The target was YojE, from Bacillaceae: MNISELLASYRSLWINRKLPVEDGEEKTLLQAIKKDLKDELTHPRLRKNSADKFLAATKRIMNSSLEDNVKLHLIKLHLLVLDEVKDK

The starting binder was a 125-residue nanobody: QVQLQESGGGTVQPGGSLKLSCSAAPETTFSIILMGWFRQAPGQEREFVAGIVWETGSTYYADSVKGRFTISRDNAMNAVYLQMNSVKAEDTAVYYCAAIMVVHPGGRFSIGDYWGQGTQVTVSS

Here is the predicted structure of the unmutated complex.
């Protein structure tokens, strides 16, 4: 599974997010996951913690029509990012 | 198909303790990715309680249970436990074990989320 396929698969989980590539596809994907887990698109007073966001992302991935190996890879990327940001 | 077996529910007094257990026993080769507990009180949505990342052992808790509940695992038994201390009336719920697992029936890769049937915990005097 190459990074372009992973990024395309991640984009397919969202209706209204385009995720333009700025500094490479891998960085684009990891930063998008990070913004989601930090709830950066929500007003600061209403933001959910990273564990709640991770659970929502996992549900979205598992309920998708993505292939099982893609689901596993995306969940592992989310786990990597979650460990990085969990104190926030 | 449900491949998680829960036990340990029951009635406990406020301030008391109870331990829930759940084991994964799929009929095929498997790997646990995430495992943990959810609960649902009557008329409410199912909510996250505690979880553990299998590879690292990292634990996560809902704010409502932090400091009172502890999740732990037994790698050899493919089991998780929820130690519930200082229980409150609001902890009354059906507790569901849940896991995300990779399974290989006949060598075929598959990932799924699996749920137990639930075990009732009732906090009453």
């Amino acid at each position: 599974m190459n990074i372009s396929e992973l990024l395309a698969s991640y984009r397919s989980l969202w209706i209204n997010r385009k995720l333009p590539v700025e500094d490479g596809e891998e960085k684009t994907l990891l930063q998008a996951i990070k913004k989601d887990l930090k709830d950066e698109l929500t007003h600061p007073r209403l933001r959910k913690n990273s564990a709640d966001k991770f659970l929502a992302a996992t549900k979205r991935i598992m309920n998708s029509s993505l292939e099982d190996n893609v689901k596993l890879h995306l969940i592992k990327l989310h786990l990597l990012v979650l460990d990085e940001v969990k104190d926030k | 198909q449900v491949q998680l077996q829960e036990s340990g529910g029951g009635t406990v007094q406020p301030g008391g303790s109870l331990k829930l257990s759940c084991s994964a026993a799929p009929e095929t080769t498997f790997s646990i990715i995430l495992m943990g507990w959810f609960r649902q009180a009557p008329g409410q949505e199912r909510e996250f309680v505690a979880g553990i990342v299998w590879e690292t052992g990292s634990t996560y808790y809902a704010d409502s249970v932090k400091g009172r509940f502890t999740i732990s695992r037994d790698n050899a038994m493919n089991a998780v436990y929820l130690q519930m201390n200082s229980v409150k009336a609001e902890d009354t719920a059906v507790y569901y074990c849940a896991a995300i697992m990779v399974v290989h029936p006949g060598g075929r890769f598959s990932i799924g989320d699996y749920w137990g049937q639930g075990t009732q915990v009732t906090v009453s005097s």

The site was largely helical, with the target's hydrophobic Phe54, Leu55, Met62, Leu72, Ile75 and Leu79 alongside charged Asp68, Asp83 and Lys86. Numbering runs sequentially along each chain, without an antibody scheme. All structures and binding effects were computed rather than measured, and may be mistaken.

## Candidate 1

Ser58Trp, Val102Asn and Gly112Ala gave a far looser predicted binder than the start. In CDR3, Val102 had rested against target Leu72, while Ser58 and Gly112 only grazed YojE. No reliable pose emerged. Polar asparagine may have spoiled a hydrophobic contact, or tryptophan may have crowded CDR2.

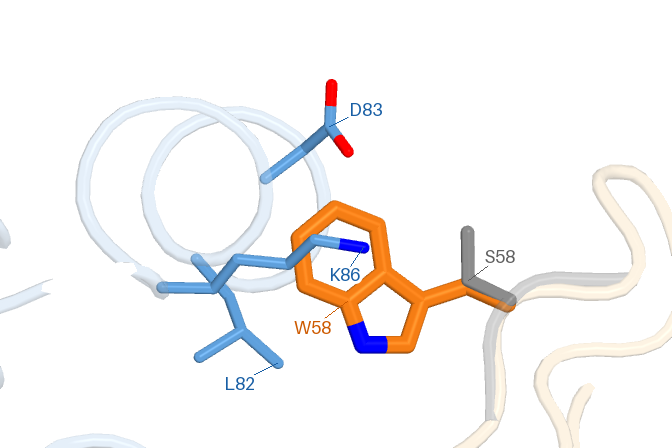
Ser58Trp laid onto the earlier pose near target Leu82, Asp83 and Lys86, with the old side chain gray, the new orange and target residues blue. In every panel, a dashed line is a polar contact in that particular model; the text goes by what most predictions agree on, which may be fewer bonds.

## Candidate 2

According to the model, Tyr60Gly with Ser110Glu likely diminished binding sharply, leaving no dependable pose. Glycine removed the CDR2 ring that lay against target Leu82 and Lys86. Ser110 had hydrogen-bonded to target Asp68, which glutamate could instead repel.

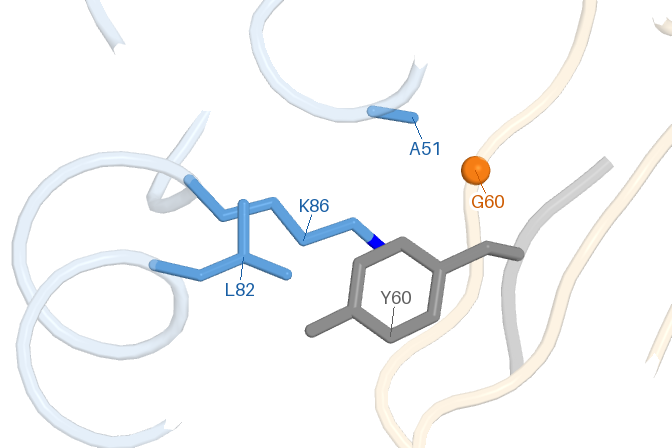
Tyr60Gly beside target Ala51, Leu82 and Lys86.

## Candidate 3

The binder bearing Ile100Leu, Gly112Leu and Asp113Glu was predicted to engage YojE more tightly, and became the running best. In CDR3, Leu100 kept isoleucine's contact with target Met62 and also reached Ile75, perhaps because leucine branches farther from the backbone. Positions 112 and 113 still only brushed Met62.

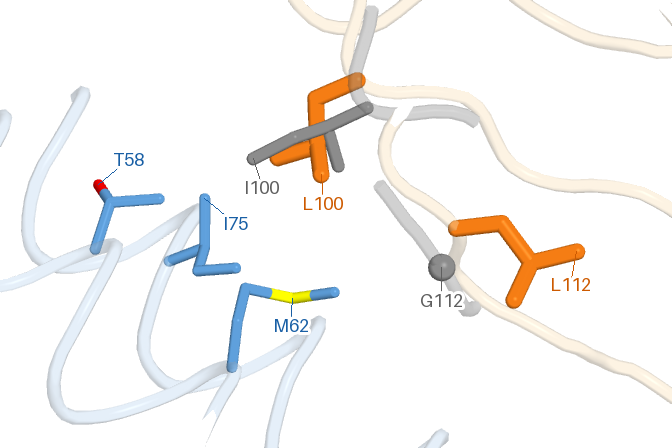
Ile100Leu and Gly112Leu with target Thr58, Met62 and Ile75.

## Candidate 4

With Val53Ala and Phe109Leu, the modelled grip stayed about the same, and neither was kept. Alanine largely withdrew from target Leu79, while Leu109 retained target Asp68 but lost Asn69 and Leu72. Binder Tyr60 also left target Ala51. The binder's Leu34 picked up Leu79, possibly compensating.

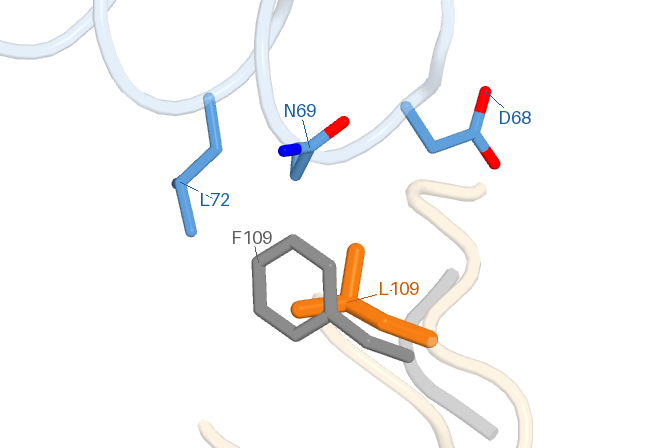
Phe109Leu with target Asp68, Asn69 and Leu72.

## Candidate 5

Leu34Glu and Ser110Thr produced a much looser predicted binder, with no convincing pose. In CDR1, Leu34 had sat against target Phe54, where burying a charge would probably be costly. Ser110 by now only skimmed target Asp68, making threonine the less likely cause.

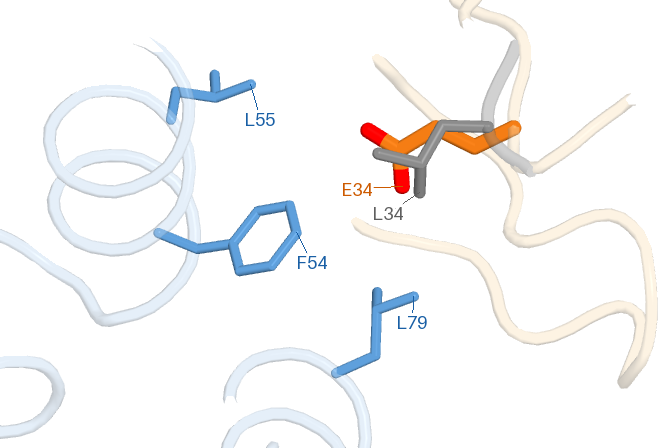
Leu34Glu laid onto the earlier pose near target Phe54, Leu55 and Leu79.

## Candidate 6

The model suggested that Leu100Trp, Ser110His and Leu112Phe greatly weakened binding. It could not place this binder reliably. Leu100 had fitted against target Met62 and Ile75, perhaps too snugly to allow tryptophan, though the other two positions also gained bulk.

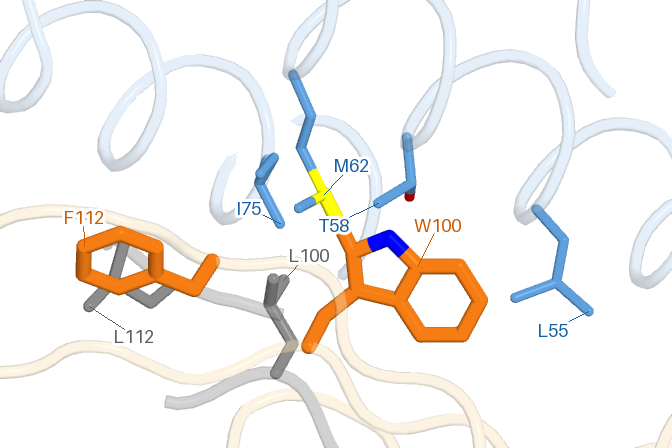
Leu100Trp and Leu112Phe near target Met62 and Ile75.

## Candidate 7

The binder carrying Leu34Phe and Ile111Leu was expected to hold about as tightly as the running best, which stayed in place. Position 34 traded target Phe54 for Leu55. Leu111 kept isoleucine's contacts with target Met62, Asp68, Lys71 and Leu72 and added a backbone hydrogen bond to Asp68. Both changes preserved hydrophobic character, which may explain the tolerance.

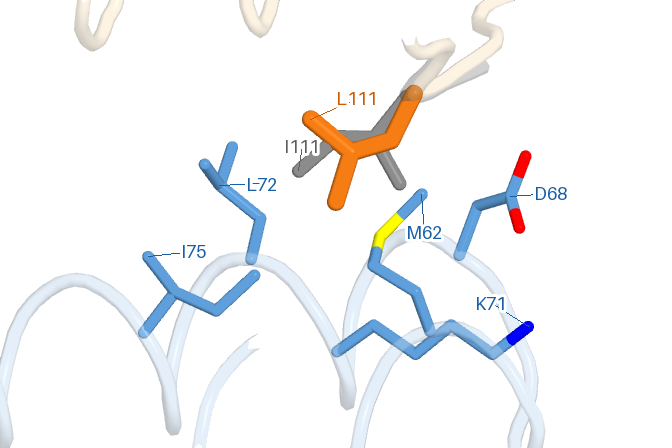
Ile111Leu among target Met62, Asp68, Lys71 and Leu72.

## Candidate 8

The computed grip of the Leu100Met, Ser110Arg and Ile111Glu variant loosened drastically, and its pose was uncertain. Ile111 had nestled against target Met62, Leu72 and Asp68, so glutamate would face both greasy neighbors and a like charge. That seemed the likeliest problem, although it was not isolated.

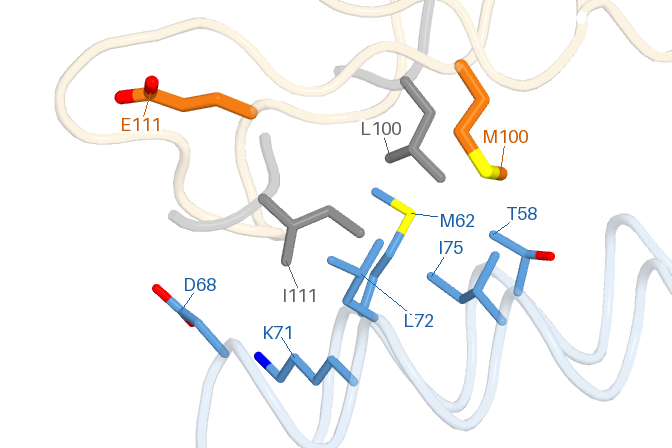
Leu100Met and Ile111Glu near target Met62, Asp68, Leu72 and Ile75.

## Candidate 9

Ser58Tyr, Leu112Phe and Glu113Tyr made a far weaker predicted binder, without a trustworthy pose. In the running best, Ser58 hydrogen-bonded to target Asp83, an arrangement a large ring might disrupt. The other two rings replaced residues that scarcely met target Met62.

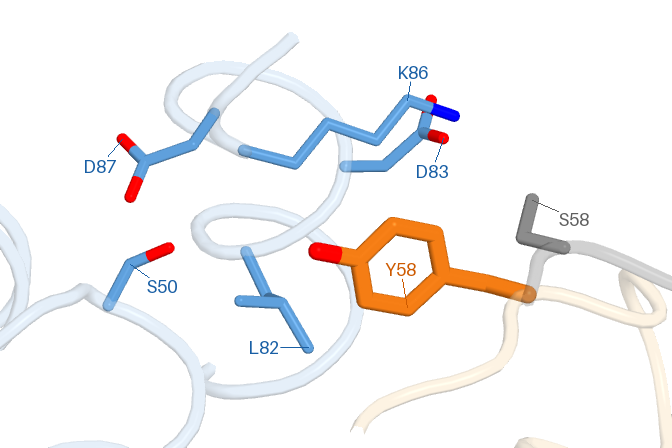
Ser58Tyr near target Leu82, Asp83 and Lys86.

## Candidate 10

By the model's account, Ser58Asn, Thr59Asp and Ser110Tyr likely had little effect on binding, and they were not kept. Asn58 preserved the hydrogen bond to target Asp83, Asp59 added a salt bridge to target Lys86, and position 110 remained peripheral. The contacts did not explain why the bridge brought no gain.

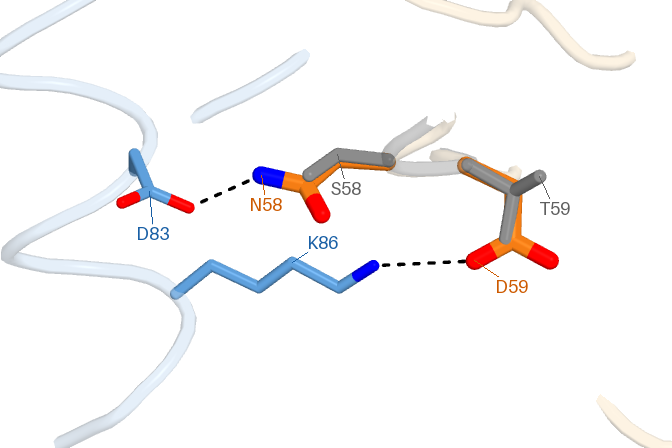
Ser58Asn and Thr59Asp with target Asp83 and Lys86.

## Candidate 11

The binder bearing Thr59Asp and Phe109Leu was predicted to engage more tightly, and both changes were carried forward. Asp59 kept threonine's backbone hydrogen bond to target Lys86 and paired with its positive charge. Leu109 gave up target Asn69 but held Asp68 and Leu72. The salt bridge plausibly helped, though each change had earlier appeared in a neutral combination.

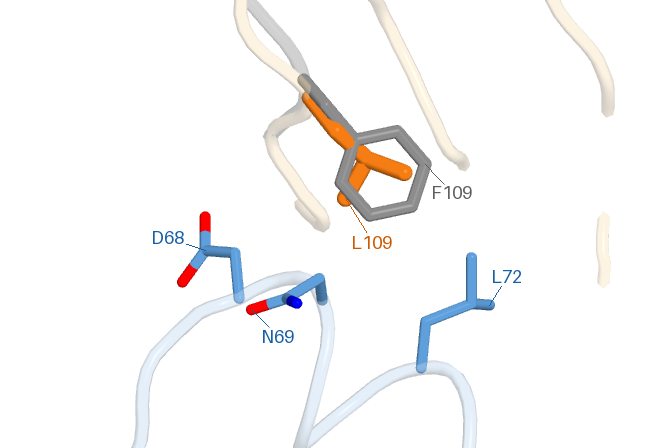
Phe109Leu beside target Asp68, Asn69 and Leu72.

## Candidate 12

With Leu34Phe, Val53Ala and Ile111Leu, the modelled grip tightened, giving a new running best. Phe34 put an aromatic ring against target Phe54, Ala53 eased away from target Leu79, and Leu111 preserved the existing contacts. Framework Asp63 also gained contact with target Asn49. The smaller alanine may have made room for phenylalanine, since the other two changes had been neutral without it, albeit in an earlier background.

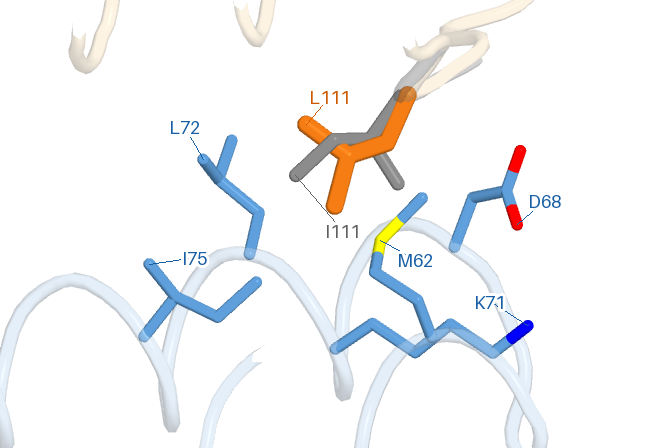
Ile111Leu with target Met62, Asp68, Lys71 and Leu72.

## Candidate 13

Leu109Tyr and Leu111Ile yielded a looser predicted binder than the running best. Tyr109 hydrogen-bonded to the backbone of target Asn69 but left Leu72. Ile111 reached target Ile75 but lost its packing and backbone hydrogen bond with Asp68. The new contacts apparently did not repay those losses.

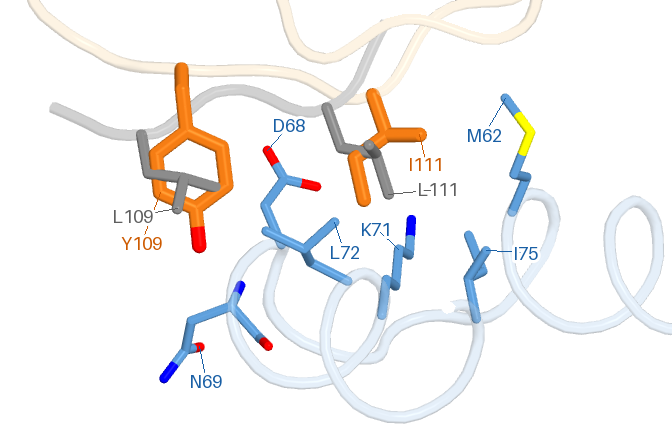
Leu109Tyr and Leu111Ile near target Asp68, Asn69, Leu72 and Ile75.

## Candidate 14

The model indicated that Phe34Asp with Val102Ala likely cut binding severely, and it offered no clear pose. Aspartate replaced the ring against target Phe54 with a charge, echoing Leu34Glu. Alanine shortened the side chain touching target Leu72, so either change could have been responsible.

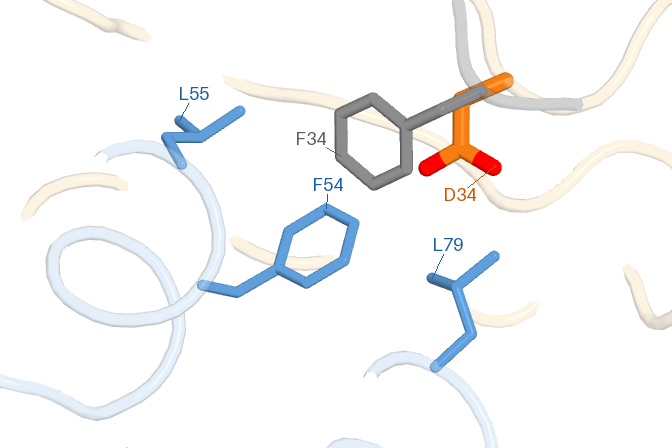
Phe34Asp laid onto the earlier pose near target Phe54, Leu55 and Leu79.

## Candidate 15

The binder carrying Tyr60Arg and Ser110Ala was expected to hold far less tightly, and could not be placed with confidence. Tyr60 had lain against target Ala51, Leu82 and Lys86. Arginine probably matched that surface poorly and brought positive charge near the lysine, whereas Ser110 had little contact to lose.

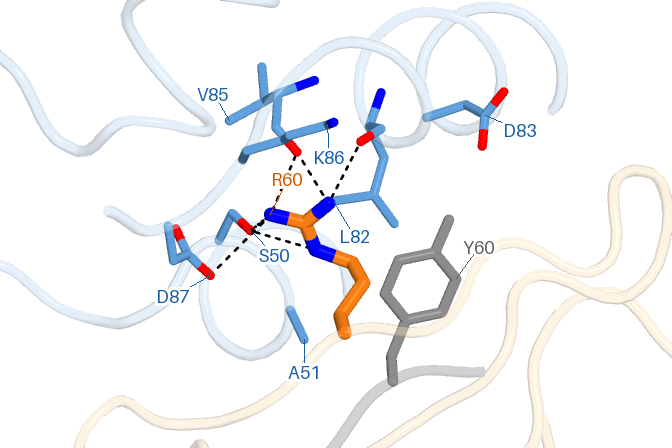
Tyr60Arg near target Ala51, Leu82 and Lys86.

## Candidate 16

The computed grip of the Phe34Leu, Thr56Asn and Asp59Thr variant loosened greatly. Leu34 still touched target Phe54 and added Leu79, but Thr59 lost the salt bridge to target Lys86. Binder Tyr60 left target Ala51, and binder Tyr61 lost its backbone hydrogen bond to target Asn49, suggesting that this whole stretch sat less well. Position 56 made no lasting contact either way.

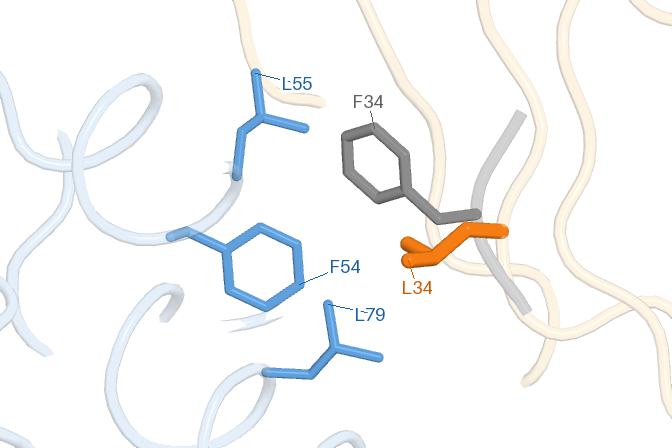
Phe34Leu with target Phe54, Leu55 and Leu79.

## Candidate 17

Tyr60Glu, Leu100Tyr and Ser110Tyr resulted in a far looser predicted binder with no settled pose. Ser110Tyr had been tolerated before, so suspicion fell on losing the ring against target Leu82, or on crowding target Met62 and Ile75 with Tyr100.

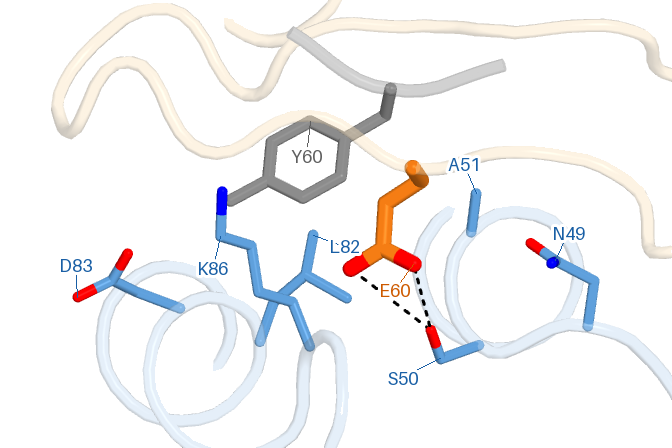
Tyr60Glu near target Ala51, Leu82, Asp83 and Lys86.

## Candidate 18

Going by the model, Asp59Glu and Leu109Met likely left binding about the same, and neither was kept. The longer Glu59 retained the backbone hydrogen bond to target Lys86 but not the salt bridge, while Met109 exchanged target Leu72 for Asn69. The bridge therefore seemed dispensable, at least in this combination.

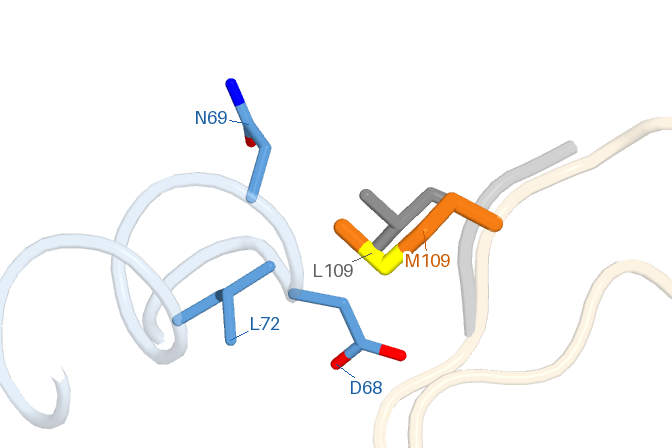
Leu109Met with target Asp68, Asn69 and Leu72.

## The final design

Candidate 12 was the best overall: QVQLQESGGGTVQPGGSLKLSCSAAPETTFSIIFMGWFRQAPGQEREFVAGIAWETGSDYYADSVKGRFTISRDNAMNAVYLQMNSVKAEDTAVYYCAALMVVHPGGRLSLLEYWGQGTQVTVSS

It carried Leu34Phe, Val53Ala, Thr59Asp, Ile100Leu, Phe109Leu, Ile111Leu, Gly112Leu and Asp113Glu. Its predicted binding was far better than the start's, with moderate confidence in the modelled interface.

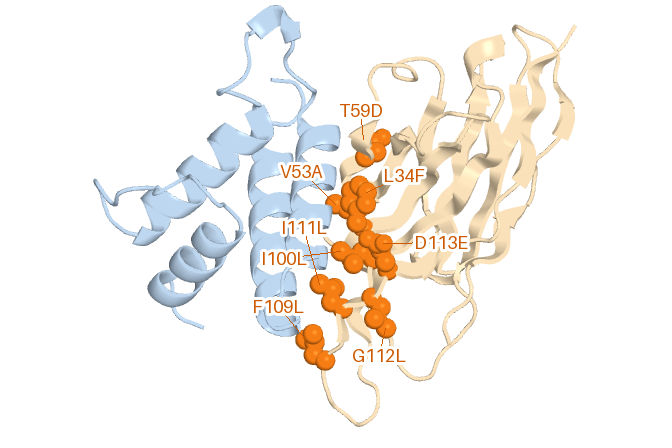
The final complex, with the target pale blue, the binder pale orange and side chains that differ from the start as orange spheres.

The predictions favored moderately sized hydrophobic side chains in CDR3: Leu100 against target Met62 and Ile75, and Val102, Leu109 and Leu111 around target Leu72, with the backbone of Leu111 hydrogen-bonded to target Asp68. In CDR1 they favored a hydrophobic residue at 34 against target Phe54, ideally phenylalanine accompanied by Ala53. In CDR2 they favored Tyr60 against target Leu82, a small hydrogen-bonding residue at 58 for target Asp83, and an acidic residue at 59 near target Lys86.

Changes always came in groups, so individual preferences remain inferences. Still, the predictions argued against acidic residues at binder positions 34 or 111, aromatic rings at 58, 100 or 112, a smaller or polar residue at 102, and giving up the ring of Tyr60.